# A helical minibinder against a bacterial AB hydrolase-1 domain

The site on this bacterial AB hydrolase-1 domain-containing protein is mostly helical and rich in leucines and aromatic rings. Such a surface offers few polar groups to fix a partner's orientation, so an 81-residue minibinder must cover it largely by matching its shape. All structures and binding outcomes here come from computation, and none has been measured.

Target sequence: MILDSQKFDGPSESEVLVLIHGMGSASTAWKLITPELMRHFTVVTLDLPGHGKTPMSISQAMDPRSLSDAVCETMTHLGIEKFHVCGNSLGGWIALEVAAKHSGRVLSVTGLAPAGLWLAPYTARYPGTALLRFLAKTTQPLAPFALRFEWARKLGFADVSPLWRNLSYETCLDASNAMSSAPGYFPAWDAMLKKRFDSPIPQSIPITIIFGDSDNTLPASNCQERSVVPAHSKWYIIENCGHAPMWDHPTTVTRHILESAQSRS

Starting binder: MSESMKEVFKEFYELIKRAKEAKPEEIREMGRELDKFMDVVEKGYKEEVAGVDDPEFLEGWERAMRKTLQKWREYFAPYLQ

Initially, binder helix 3 runs along the target from Phe134 to Phe149, with Thr68 and Trp72 hydrogen bonding to target Thr138. Binder Met1, Phe9 and Glu48 gather around target Trp151. Mutations always refer to the binder, and each variant is compared with the parent sequence, meaning the best design so far.

## Helix 1 and the end of helix 3

The p.Tyr13Trp/p.Tyr75Leu variant is expected to weaken binding. Binder Tyr13 has no stable target contact, while Tyr75 lies against target Phe134. Losing that aromatic pairing could be costly, but the variant cannot be placed reliably on the target, so neither mutation can be singled out.

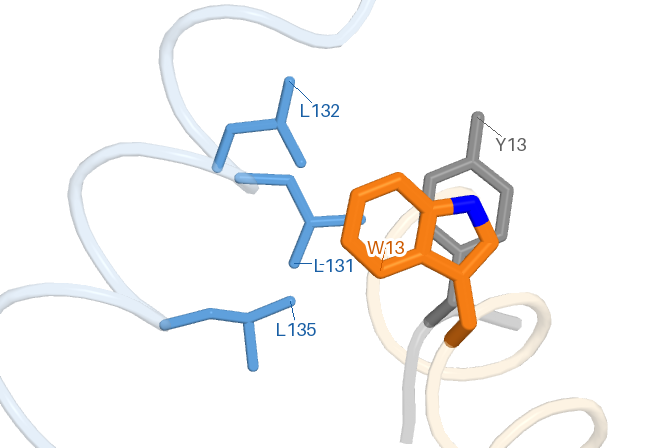
The p.Tyr13Trp mutation, laid onto the parent's pose near target Leu131, Leu132 and Leu135, with the old side chain gray, the new one orange and target residues blue. In every panel, a dashed line is a polar contact in that particular model; only those that persist from model to model count as bonds in the text.

Predicted affinity following p.Thr68Ile/p.Lys71Thr turns out lower. In the parent, binder Thr68 hydrogen bonds to the backbone of target Thr138 and touches Thr139 and Leu142, while Lys71 rests on Thr138. Isoleucine is bulkier and lacks the hydroxyl, and threonine has less reach than lysine. Either might disturb the fit, though the modelled complex is too uncertain to tell.

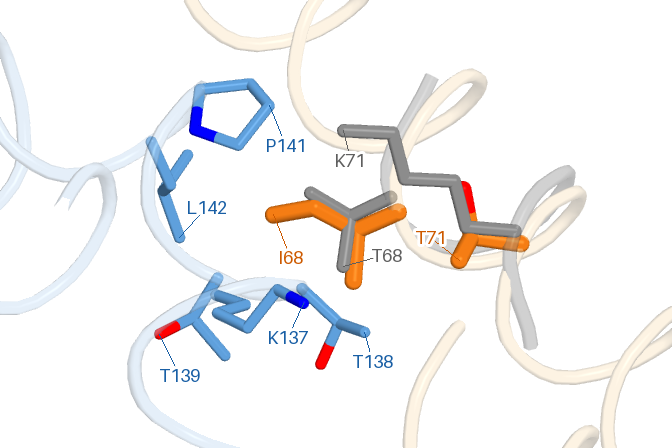
The p.Thr68Ile/p.Lys71Thr mutations beside target Lys137, Thr138, Thr139, Pro141 and Leu142.

In the p.Phe12Gln/p.Tyr13Phe variant, modelled recognition of the target is poorer than in the parent sequence. Neither helix 1 residue touches the target consistently in the parent, and no dependable binding mode emerges for the variant. The contacts leave this loss unexplained.

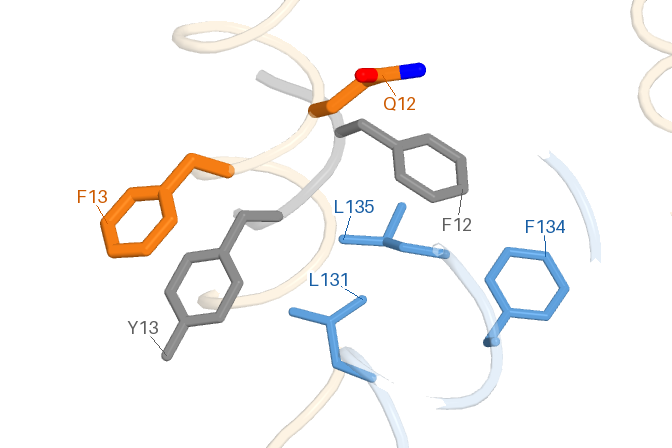
The p.Phe12Gln/p.Tyr13Phe mutations, laid onto the parent's pose near target Leu131, Phe134 and Leu135.

## The middle of helix 3 and the flanking positions

The p.Val41Ile/p.Trp61Phe variant is expected to improve binding. Binder Trp61 covers target Phe145, Ala146 and Phe149, whereas the smaller Phe61 sits on Leu142 and Phe145. Position 41, in helix 2, makes no lasting target contact with either side chain. Elsewhere, binder Lys20 reaches target Leu132 and Val49 reaches Phe149, while Phe9 leaves Leu155. The helices may settle more comfortably, but credit belongs to the pair, and both mutations enter the parent sequence.

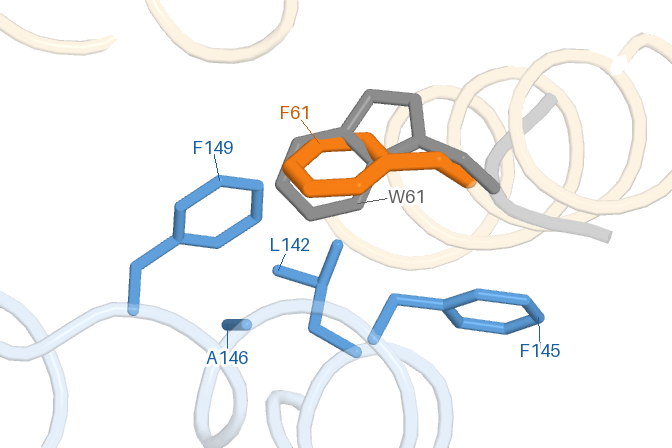
The p.Trp61Phe mutation among target Leu142, Phe145, Ala146 and Phe149.

Computed affinity following p.Lys17Glu/p.Thr68Ile turns out much lower. Binder Lys17, in helix 1, just grazes target Asp159, so glutamate could bring like charges together. Ile68 again alters the residue that bonds to target Thr138. With no trustworthy placement of the variant, both explanations remain conjecture.

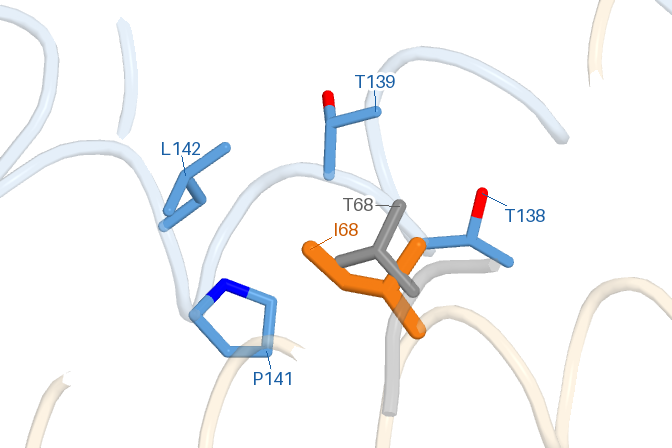
The p.Thr68Ile mutation facing target Thr138, Thr139, Pro141 and Leu142.

In the p.Ala19Ile/p.Thr68Ile variant, predicted recognition is poorer than in the parent. Binder Ile19 keeps alanine's contacts with target Leu131 and Leu132 and adds Gly128. Ile68 still meets target Thr139 and Leu142, but the hydrogen bond to Thr138 is gone, and binder Ala64 loses Phe145. Isoleucine may be too large to let helix 3 lie flush, although it is never tested alone.

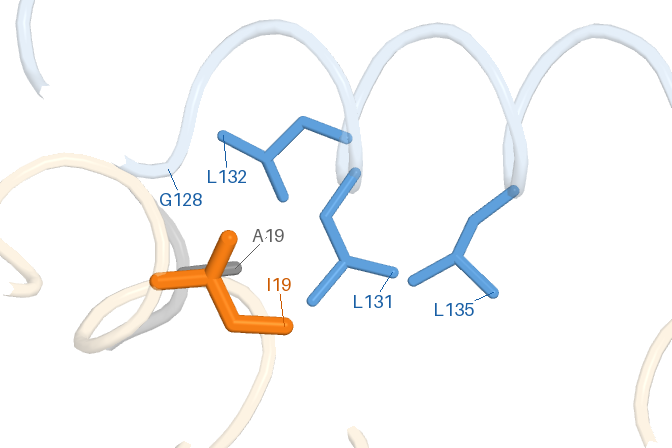
The p.Ala19Ile mutation next to target Gly128, Leu131, Leu132 and Leu135.

The p.Met1Tyr/p.Tyr75Asn variant is expected to weaken binding sharply. The mutations affect opposite ends of the site, where binder Met1 touches target Trp151 and Tyr75 touches Phe134. Small, polar asparagine is a poor chemical match for a phenyl ring, but the variant's position on the target is unresolved and Tyr1 may share the blame.

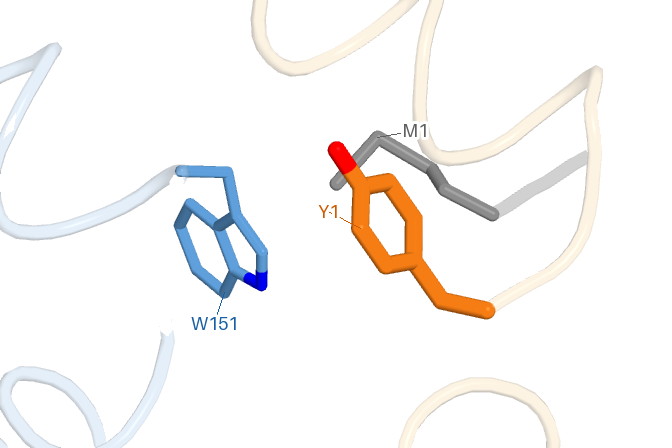
The p.Met1Tyr mutation beside target Trp151.

## Helix 2 and the helix 3 face

Predicted affinity following p.Glu25Pro/p.Glu59Asp turns out much higher. Neither position, in binder helices 2 and 3 respectively, holds a target contact before or after, yet the binder shifts on the site. Met30 and Leu34 of helix 2 now meet target Phe134, and Glu33 meets Leu131. Meanwhile binder Met1 and Phe9 release target Trp151, and Phe12 releases Leu155.

Proline restricts the backbone and often suits the start of a helix, so it may help present helix 2 to the target. That is an inference, and Asp59 could contribute too. Both mutations are carried into the parent sequence.

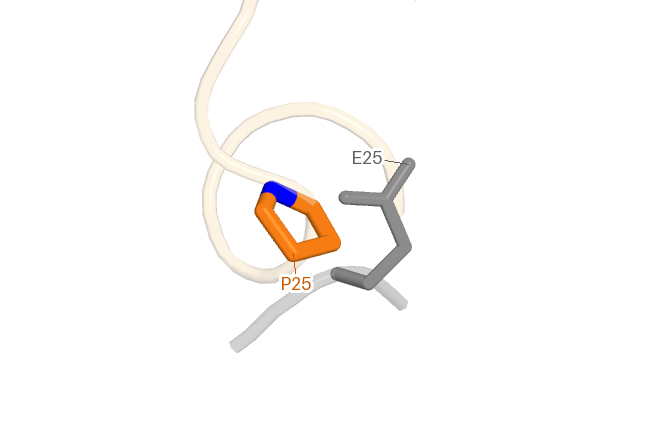
The p.Glu25Pro mutation, with no target residue close enough to be drawn.

In the p.Ile41Phe/p.Trp72Val variant, modelled recognition falls below that of the parent. Binder Ile41 now lies on target Trp151, and phenylalanine extends that contact to Leu142. Val72 still touches target Phe134 and Thr138 but cannot supply tryptophan's hydrogen bond to Thr138. Binder Met30, Thr68 and Lys71 gain target Ala130, Leu142 and Pro141 respectively, while Leu34 loses Leu135. The new contacts may fail to replace the broad indole ring, or Phe41 may crowd its neighbors.

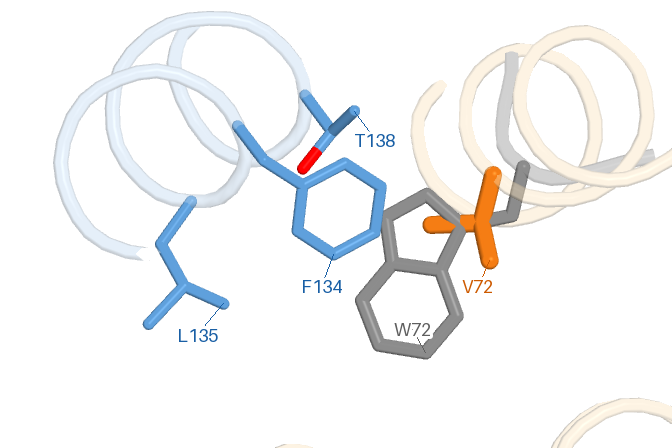
The p.Trp72Val mutation near target Phe134, Leu135 and Thr138.

The p.Gly60Ser/p.Lys71Met variant is expected to leave binding about as it is. Binder Ser60 rests on target Phe145, which glycine only brushes. Met71 retains lysine's contact with target Thr138 and adds Pro141, suggesting that a long side chain can serve here without a charge. The extra contacts bring no evident benefit, and the parent stays.

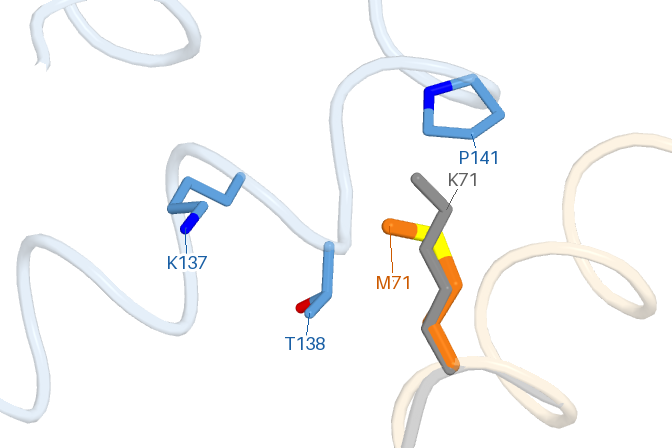
The p.Lys71Met mutation alongside target Lys137, Thr138 and Pro141.

Computed affinity following p.Ala19Ile/p.Phe61Trp turns out essentially unchanged. Binder position 19 is now clear of the target with either residue. Trp61 keeps phenylalanine's contacts with target Leu142, Phe145 and Ala146 and also reaches Phe149 and Trp151. Either ring seems acceptable in this arrangement, and the parent retains Ala19 and Phe61.

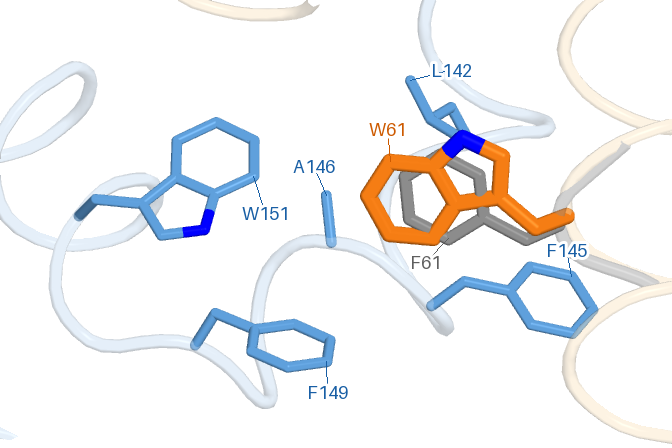
The p.Phe61Trp mutation among target Leu142, Phe145, Ala146, Phe149 and Trp151.

## Around target Phe149 and Thr139

In the p.Phe57Gln/p.Met65Lys variant, predicted recognition is far poorer than in the parent. Binder Phe57 nestles against target Phe145, Arg148 and Phe149, and glutamine holds none of them. Lys65 preserves methionine's contact with target Leu142 but brings a charge to a nonpolar surface. Binder Val49 and Val52 also lose target Phe149, and Phe61 loses Leu142, while Val40 gains Trp151. The hydrophobic cluster appears to loosen, plausibly through both mutations.

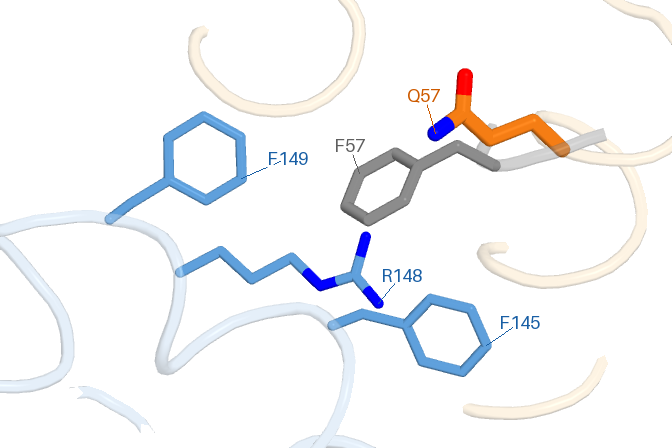
The p.Phe57Gln mutation beside target Phe145, Arg148 and Phe149.

The p.Tyr45Trp/p.Thr68Val variant is expected to bind about as well as the parent. Either ring at binder position 45, in helix 2, only skims target Trp151. Val68 gives up the hydrogen bond to target Thr138 but stays against Thr138 and Thr139, while binder Lys71 gains Pro141 and Trp72 gains Leu135. Valine is close to threonine in shape, so fit may matter more here than the hydroxyl. Neither mutation is kept.

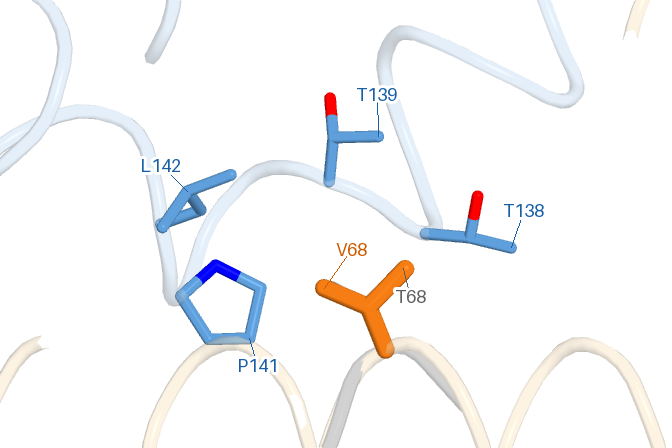
The p.Thr68Val mutation facing target Thr138, Thr139, Pro141 and Leu142.

Predicted affinity following p.Phe37Leu/p.Thr68Gln turns out far lower. Binder Phe37, in helix 2, bridges target Leu135, Thr139 and Leu155, whereas leucine reaches only the two leucines. Gln68 touches target Thr139 but loses both the packing and the hydrogen bond with Thr138, and binder Lys71 picks up Pro141. A smaller residue at 37 and a longer one at 68 probably spoil the fit around the target's threonines, in unknown proportions.

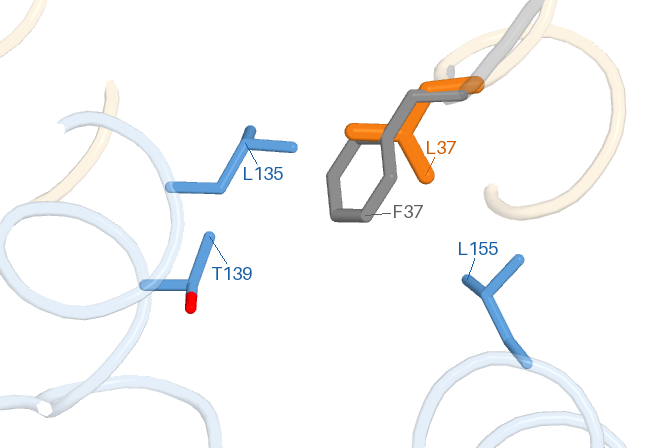
The p.Phe37Leu mutation near target Leu135, Thr139 and Leu155.

## The complete interface

The best design carries p.Glu25Pro/p.Val41Ile/p.Glu59Asp/p.Trp61Phe. It is predicted to bind far better than the starting binder, through a confidently modelled interface.

Final binder: MSESMKEVFKEFYELIKRAKEAKPPEIREMGRELDKFMDVIEKGYKEEVAGVDDPEFLDGFERAMRKTLQKWREYFAPYLQ

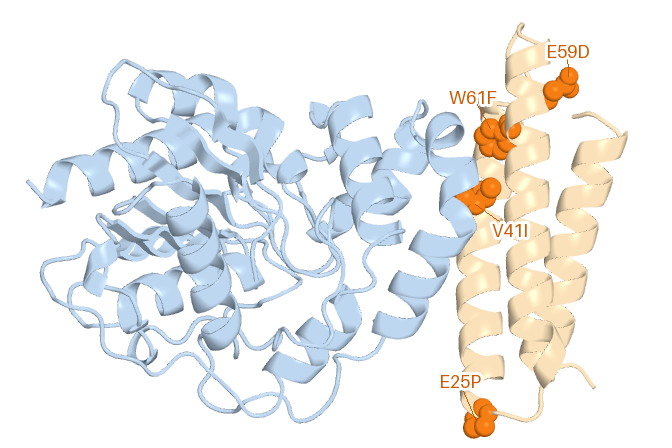
The whole final complex, with the target pale blue, the binder pale orange and side chains that differ from the start as orange spheres.

The predictions favor a broad nonpolar face built from binder helices 2 and 3. At one end, Met30, Leu34, Trp72, Tyr75 and Phe76 surround target Phe134. In the middle, binder Phe37 spans target Leu135, Thr139 and Leu155, and Ile41 meets Trp151. At the other end, binder Val49, Val52 and Phe57 enclose target Phe149, while Phe61, Ala64 and Met65 cover Leu142.

Because mutations come in pairs, preferences at single positions are provisional. The models favor keeping aromatic rings at binder positions 37, 57, 72 and 75, phenylalanine or tryptophan at 61, an uncharged side chain at 65, and compact threonine or valine at 68. Pro25 and Asp59 are worth keeping together, although neither touches the target. The changes to avoid are shrinking those rings, putting polar groups into the hydrophobic clusters and enlarging position 68. Added contacts alone do not signal stronger predicted binding.